# Antibody Fv variants against a Methylococcaceae adhesin

The target is an adhesin from a Methylococcaceae bacterium: MKSNLIKLTVASGLLLGYMGAVSAHDVLNQPIGATVGATDYFQVTCTTDGVATERLEVQVNDDTAGSSILSLQVKKGLVARNTTDPVGANGVFSPLVTINGGNGIYDVIVDKTTAAARQYDISFHCKSSAANGNIHTGTAISQKQNQ

The starting Fv, numbered sequentially along each chain: VH: EVQLQQSGPELVKPGASVKMSCKASGYTFTTFNMHWVKQKPGQGLEWIGYIVIRHGYTKYNEKFKGKATLTSDKSSSTAYMELSSLTSEDSAVYYCARFRGEHYWGQGTLVTVSA VL: DIVMTQSPATLSVTPGDRVSLSCRASQSIHDKVHWYRQKSHESPRLLIKYASILESGIPSRFSGSGSGSDFTLSINSVEPEDVGVYYCQNELNGQYTFGSGTKLEIK

Predicted starting complex, target first:
């Protein structure tokens, strides 16, 4: 139900009750559908903002109770990392993972273990090197697939 | 406009319980956790805990386990905190707050515990 | 549990001064720290999130820096309206604990 309504809303360019909040560093309350293989896909773009990006830091928080386990994978080029929220609905983000991919586009995949619909948050931060102060750089996110 | 409107001041006796409310408006209540914060007069902020509105899961600062109980009512977009076995150490202003996305605070509820 | 230690406890300044307020976490929290100002008789107001991101509507004289366990809030030219108590707050591991606060006063 939720994934179907969100797909229709996104296709028409209208965002209603099913869409989570999006900010410069968060996607909140994002749905993933009940189909066993349902998979969401995002691209995060990191860009220079005074200083260049060294890395993308990312975490996921499963907002839904139950036994399904939600994971996030992030990659750029030939490097990929996984993070898993082992307990849904406890409000605690998964362990932080980092890809040192510089400026450019990072692929972010969200998936789950069972045929149960879930909602989740993503925290994502483009960061400069320690030598350049570990500050946030230009950060944008685009959803490419919502299942 | 996002608003967190808290219930009015409470004057209560030691040993009693008090339940205060926080009504949210201007956003979808179920998409954000609700936090509670204590501030004794002239003192700093103490995080009490949060409730995940969608599912009712609660997490407490260990200091407040057994003292505070967090609940909510989705139909009225209202979060609640109950404080039990009140003592003078519980006299404080209590805030509700949202700490994701933009941050918002209620105006506070003053609880005074006196014999 | 993660402890946030703020210093100094009180800072007395003249308008126009550049000031720095310190916050140290008991373990690395990456950039999962927020800064608030609380004016007398008001609720706290978010100034900086995730160590260095200025909240919408907050003047550019405020900035934040740091990563890991040591964080700084800076005001590059203090104004009389900046009087209040400044708190840092952890967010790591769902533990939203506050530091003890730094009171900023005008001489």
């Amino acid at each position: 139900m939720k994934s179907n309504l969100i797909k229709l809303t996104v296709a028409s360019g209208l965002l209603l009750g099913y869409m989570g909040a999006v900010s410069a560093h968060d996607v909140l309350n994002q749905p993933i559908g009940a189909t066993v293989g349902a998979t969401d896909y995002f691209q995060v773009t990191c860009t220079t903002d005074g200083v260049a990006t060294e890395r993308l830091e990312v975490q996921v928080n499963d907002d839904t109770a139950g036994s399904s386990i939600l994971s996030l994978q992030v990659k750029k080029g030939l490097v990929a990392r996984n993070t898993t929220d082992p307990v849904g609905a406890n409000g605690v983000f998964s362990p932080l993972v980092t890809i040192n991919g510089g400026n450019g586009i990072y692929d972010v995949i969200v998936d789950k273990t069972t045929a149960a619909a879930r909602q989740y948050d993503i925290s994502f931060h483009c960061k400069s090197s320690a030598a350049n102060g570990n500050i946030h750089t230009g950060t944008a996110i685009s959803q490419k697939q919502n299942q | 406009e996002v608003q967190l409107q808290q219930s009015g001041p409470e004057l209560v006796k030691p040993g009693a319980s008090v339940k205060m409310s926080c009504k949210a408006s201007g956003y979808t209540f179920t998409t954000f956790n609700m936090h509670w914060v204590k501030q004794k007069p002239g003192q700093g902020l103490e995080w009490i805990g949060y409730i995940v509105i969608r599912h009712g899961y609660t997490k407490y600062n260990e200091k407040f386990k057994g003292k505070a109980t967090l609940t909510s009512d989705k139909s009225s977009s209202t979060a609640y905190m109950e404080l039990s076995s009140l003592t003078s150490e519980d006299s404080a202003v209590y805030y509700c707050a949202r700490f994701r996305g933009e941050h918002y605070w209620g105006q506070g509820t003053l609880v005074t515990v006196s014999a | 549990d993660i402890v946030m230690t703020q210093s100094p406890a009180t800072l007395s300044v003249t308008p126009g001064d550049r000031v720095s307020l310190s916050c140290r976490a008991s373990q690395s929290i990456h950039d999962k720290v927020h800064w608030y100002r609380q004016k007398s008789h008001e609720s706290p107001r978010l100034l900086i999130k995730y160590a260095s991101i200025l909240e919408s509507g907050i003047p550019s004289r405020f900035s934040g820096s740091g990563s890991g366990s040591d964080f700084t809030l800076s005001i590059n030219s203090v104004e009389p309206e900046d009087v209040g108590v400044y708190y840092c707050q952890n967010e790591l591991n769902g533990q939203y604990t506050f530091g003890s606060g730094t009171k900023l006063e005008i001489k």

All structures and binding outcomes here are computational estimates, and none has been measured.

Trial 1. Heavy R100→D reverses a charge in CDR-H3. The starting design has no reliable placement on the target, so the arginine's contacts are unknown. The variant is predicted to underperform the start, which remains the running best. It has no reliable placement either, leaving the loss unexplained.

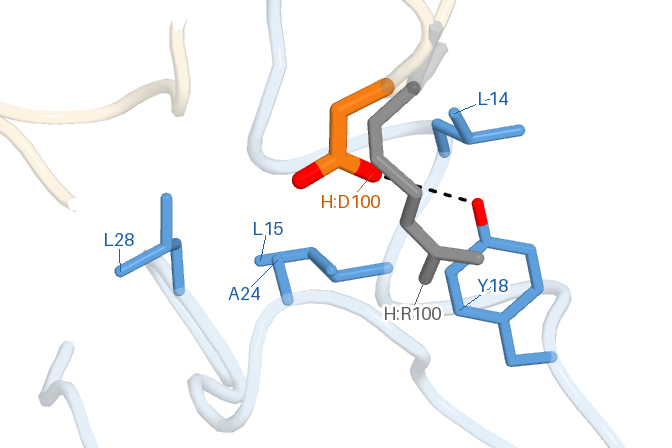
Heavy R100→D, with the old side chain gray, the new one orange, and target residues including Y18, A24 and L28 blue. Dashes in these pictures mark polar contacts in a single prediction; the text goes by what most predictions agree on, which may be fewer bonds.

Trial 2. Heavy F32→V/light H30→W shrinks a CDR-H1 side chain and enlarges one in CDR-L1, neither with known contacts. The computed call is that binding is down. The complex remains too uncertain to suggest why.

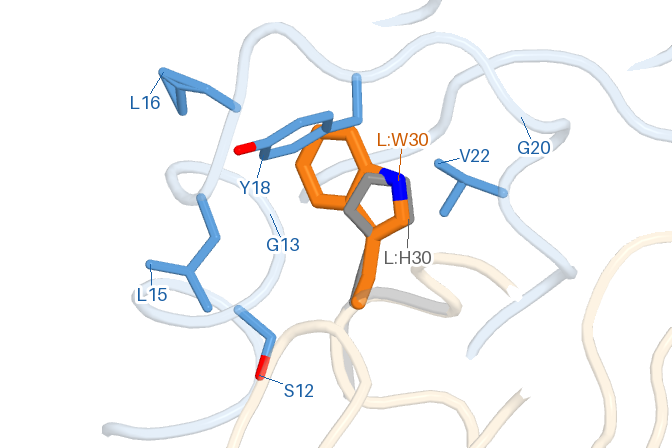
Light H30→W near target L15, L16, Y18 and V22.

Trial 3. Light S52→D puts a carboxylate in CDR-L2, replacing a serine whose partners are unknown. The binder is predicted to hold the target far more tightly, and this becomes the running best. A well-defined complex appears, with light D52 lying against target I135 and hydrogen bonding to both the backbone and side chain of target H136. These bonds probably anchor the Fv to that loop.

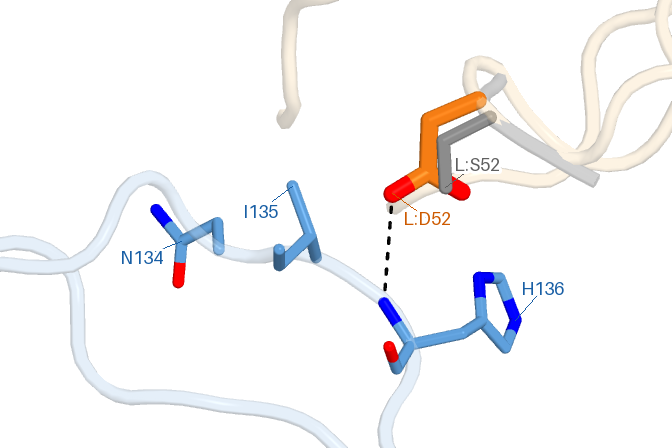
Light S52→D beside target N134, I135 and H136.

Trial 4. Light I53→N changes the next residue, which rests against target H25 and H136. The modelled interaction is disfavoured. Asparagine hydrogen bonds to both histidines and still touches H136, but those bonds may not repay the cost of stripping water from an amide and losing a hydrophobic surface.

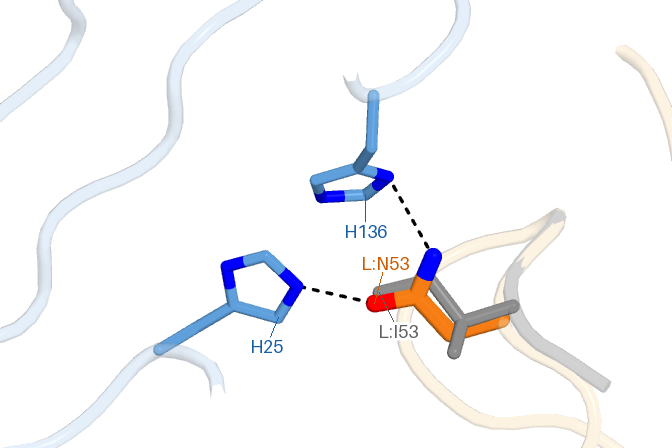
Light I53→N with target H25 and H136.

Trial 5. Light D52→L replaces the aspartate that contacts target I135 and H136 with a nonpolar residue of similar shape. In silico, this looks like a large downgrade. The Fv no longer has a dependable placement, plausibly because a leucine side chain cannot hydrogen bond to H136.

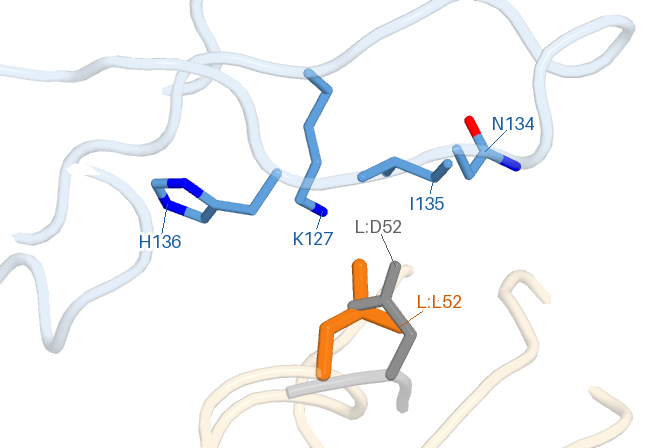
Light D52→L near target K127, N134, I135 and H136.

Trial 6. Heavy R54→A/light Y50→R removes a CDR-H2 arginine that hydrogen bonds to target Q119 and a CDR-L2 ring that lies against target H125. Predicted binding weakens sharply. No clear binding mode remains, and either mutation, or both, could be responsible.

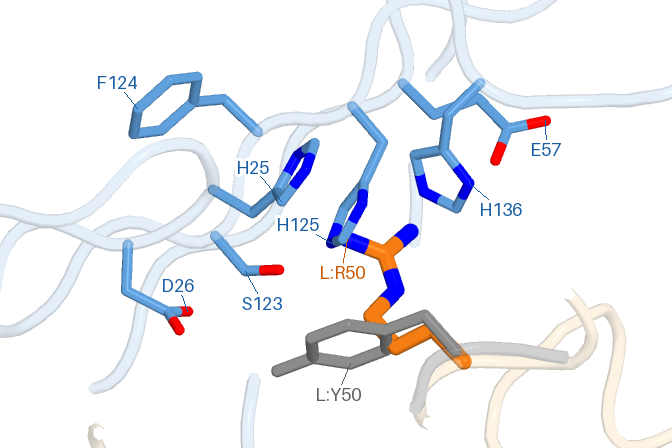
Light Y50→R near target H25, D26, H125 and H136.

Trial 7. Heavy H55→R/heavy R100→Y alters two loops. The CDR-H2 histidine bonds to the backbone of target D63 and touches target T64 and A89, while the CDR-H3 arginine forms a salt bridge with target D26 and leans on target F93. The pair is predicted to fall far short of the running best. Its placement is uncertain. Losing the salt bridge is a plausible cause, though the change at heavy 55 may also contribute.

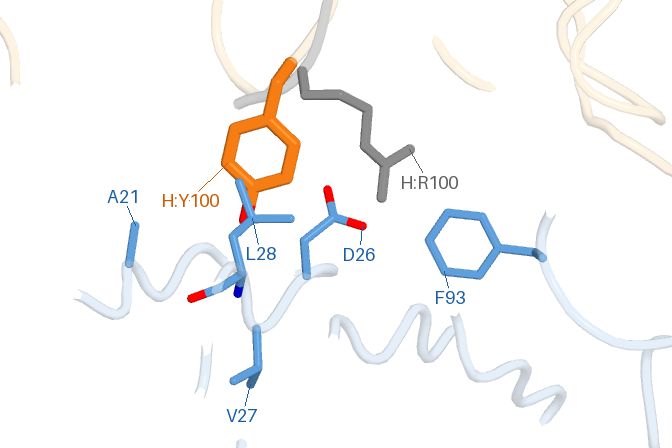
Heavy R100→Y near target D26, L28 and F93.

Trial 8. Heavy R100→N/light K32→Y replaces the same salt-bridging arginine, along with a CDR-L1 lysine that hydrogen bonds to target H125. Computed binding is down steeply. The new contacts cannot be assigned. Every variant so far without heavy R100 has lost ground, suggesting that its positive charge matters, although only trial 1 changes it alone.

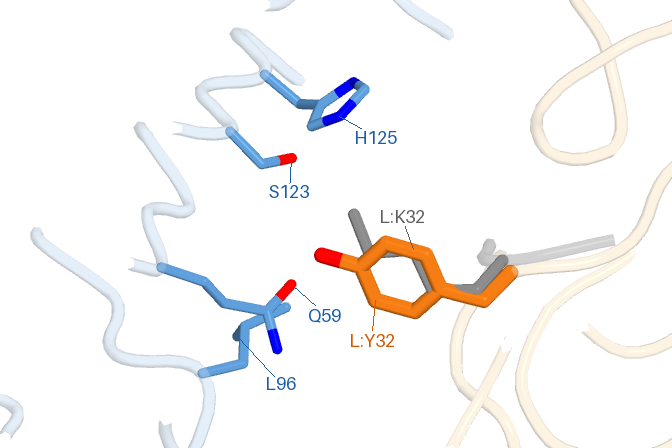
Light K32→Y near target Q59, L96, S123 and H125.

Trial 9. Light G94→Y adds a large ring in CDR-L3, where glycine only grazes target V92. The binder is expected to hold the target much more loosely. Tyrosine does meet target G91 and F93, so the contacts alone do not explain the drop. The loop may need glycine's small size or backbone freedom.

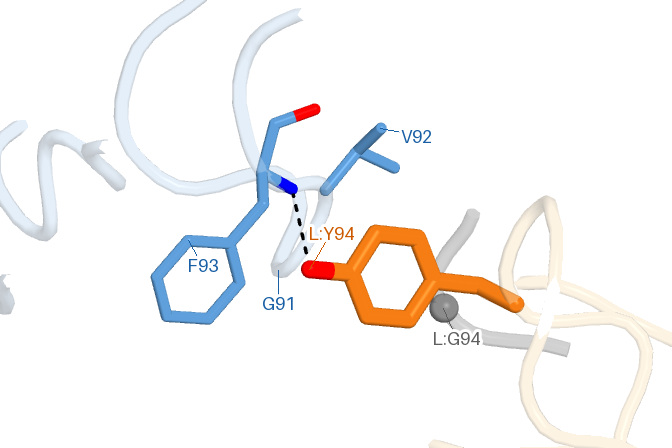
Light G94→Y with target G91, V92 and F93.

Trial 10. Heavy G101→L adds a side chain at a CDR-H3 position with no consistent target contact. The modelled interaction is favoured, and the mutation joins light S52→D in the running best. Leucine settles against target D26 and L28, probably burying strand surface that glycine cannot reach, with L28 a natural hydrophobic partner.

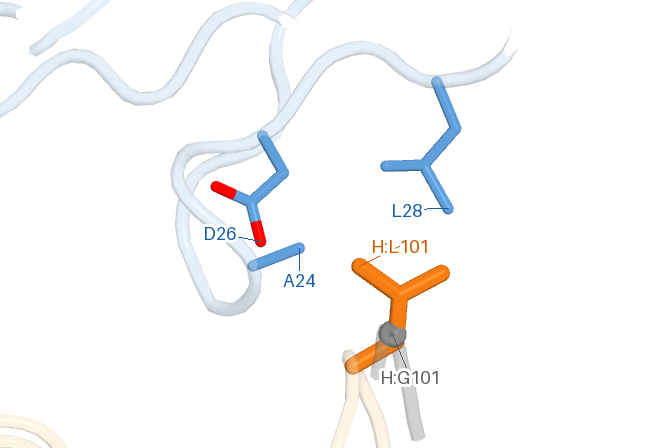
Heavy G101→L with target A24, D26 and L28.

Trial 11. Heavy H55→S/light K32→F replaces the histidine that bonds to the target D63 backbone and touches target T64, A65 and A89, plus the lysine bonded to target H125. In silico it looks like a wash, and the running best stands. Serine bonds to the backbone of target A89, while phenylalanine meets target L96. The new contacts may roughly offset the old.

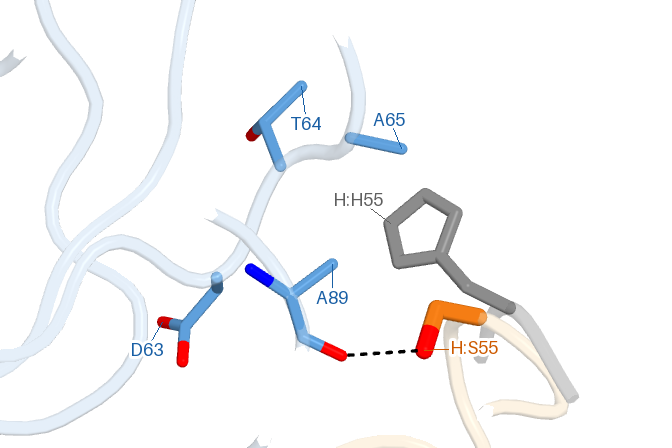
Heavy H55→S with target D63, T64, A65 and A89.

Trial 12. Light Y50→S removes the ring lying against target H125. Predicted binding holds steady, and the tyrosine is kept. Serine only brushes target H125 and H136, but light K32 gains a hydrogen bond to target Q59. That may compensate, or the ring may contribute little.

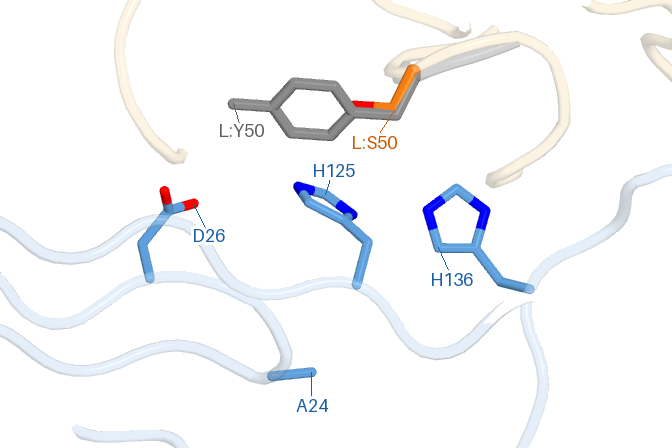
Light Y50→S near target A24, D26, H125 and H136.

Trial 13. Heavy Y50→T/light D31→G trims two side chains. The CDR-H2 tyrosine bonds to the target N90 backbone and rests on target G91. The CDR-L1 aspartate pairs with target K127 and bonds to target H136, though it sits near the like charge of target E57. The variant is predicted to underperform the running best. Neither new residue keeps a consistent contact, and the Fv docks differently. The lost interactions probably outweigh any relief from repulsion, but the two mutations cannot be judged separately.

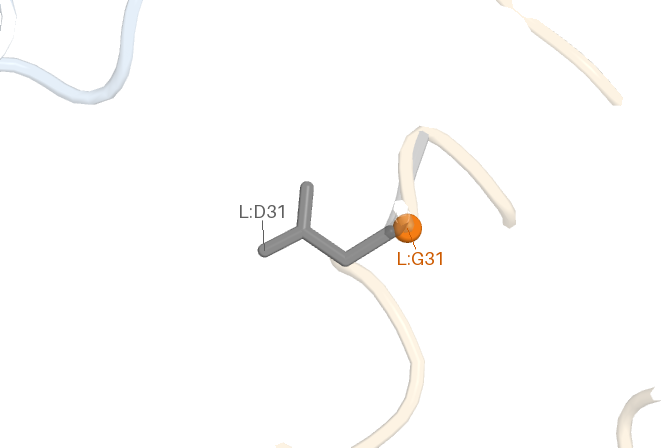
Light D31→G, with no target residue close enough to draw.

Trial 14. Heavy L101→W/light I53→N enlarges the leucine on target D26 and L28 and puts an amide in place of the isoleucine on target H25 and H136. The computed call is that binding is far down. No trustworthy complex emerges. Light I53→N is unfavourable alone in trial 4, so crowding by tryptophan is only a possible added cost.

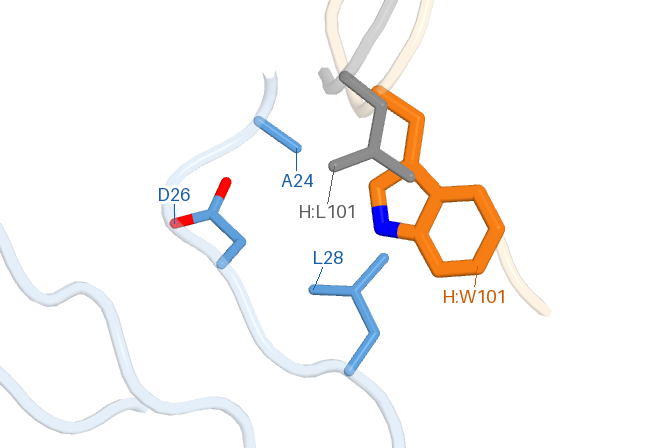
Heavy L101→W near target A24, D26 and L28.

Trial 15. Heavy T31→W/heavy H55→S enlarges a CDR-H1 threonine touching target N29 and shrinks the histidine contacting target D63, T64, A65 and A89. The binder is predicted to hold the target more tightly, and both mutations enter the running best. Tryptophan keeps the N29 contact and reaches target G20 and A21, while serine rests on A89 and bonds to its backbone. The ring's broader coverage is a plausible reason, given that serine also appears in the neutral pair of trial 11, but neither mutation is tested alone.

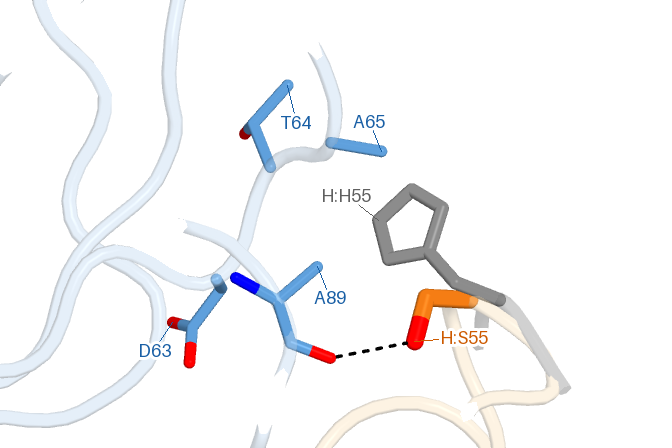
Heavy H55→S beside target D63, T64, A65 and A89.

Trial 16. Light D52→M puts a flexible, nonpolar side chain where aspartate touches target I135 and bonds to target H136. The modelled interaction is disfavoured. Methionine lies against target N134 and I135, and the Fv shifts. Light Y50 gains a backbone hydrogen bond with target H136, but heavy W31 loses target G20 and A21, and heavy R100 loses target L28. The aspartate's bonds seem to help position even the heavy chain.

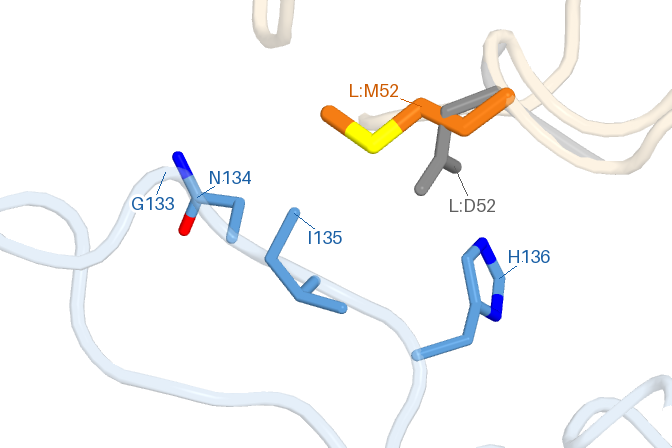
Light D52→M near target G133, N134, I135 and H136.

The best design overall comes from trial 15. It carries heavy T31→W/H55→S/G101→L and light S52→D, and is predicted to bind far better than the start.

Its sequence: VH: EVQLQQSGPELVKPGASVKMSCKASGYTFTWFNMHWVKQKPGQGLEWIGYIVIRSGYTKYNEKFKGKATLTSDKSSSTAYMELSSLTSEDSAVYYCARFRLEHYWGQGTLVTVSA VL: DIVMTQSPATLSVTPGDRVSLSCRASQSIHDKVHWYRQKSHESPRLLIKYADILESGIPSRFSGSGSGSDFTLSINSVEPEDVGVYYCQNELNGQYTFGSGTKLEIK

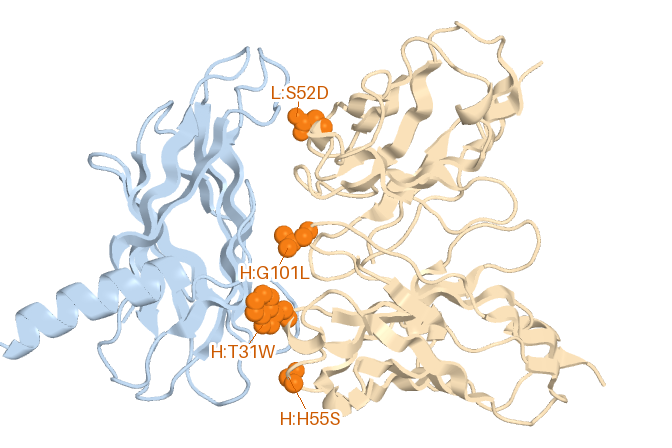
The final complex, with the target pale blue, the binder pale orange and side chains that differ from the start as orange spheres.

Against this target, the predictions most clearly favour aspartate at light 52, hydrogen bonding to target H136, over serine, leucine or methionine. They also favour medium-sized hydrophobic side chains at two places: isoleucine at light 53 against target H25 and H136, and leucine at heavy 101 against target D26 and L28. A broad ring at heavy 31, covering target G20, A21 and N29, does well together with a small polar residue at heavy 55 beside target A89.

With less certainty, since the evidence comes mostly from paired mutations, they favour keeping the salt bridges from heavy R100 to target D26 and from light D31 to target K127, along with the hydrogen bonds from heavy Y50 to target N90 and from heavy R54 to target Q119. Light 50 accepts either tyrosine or serine. The predictions argue against a nonpolar residue at light 52, asparagine at light 53, a bulky ring at light 94 and loss of the positive charge at heavy 100.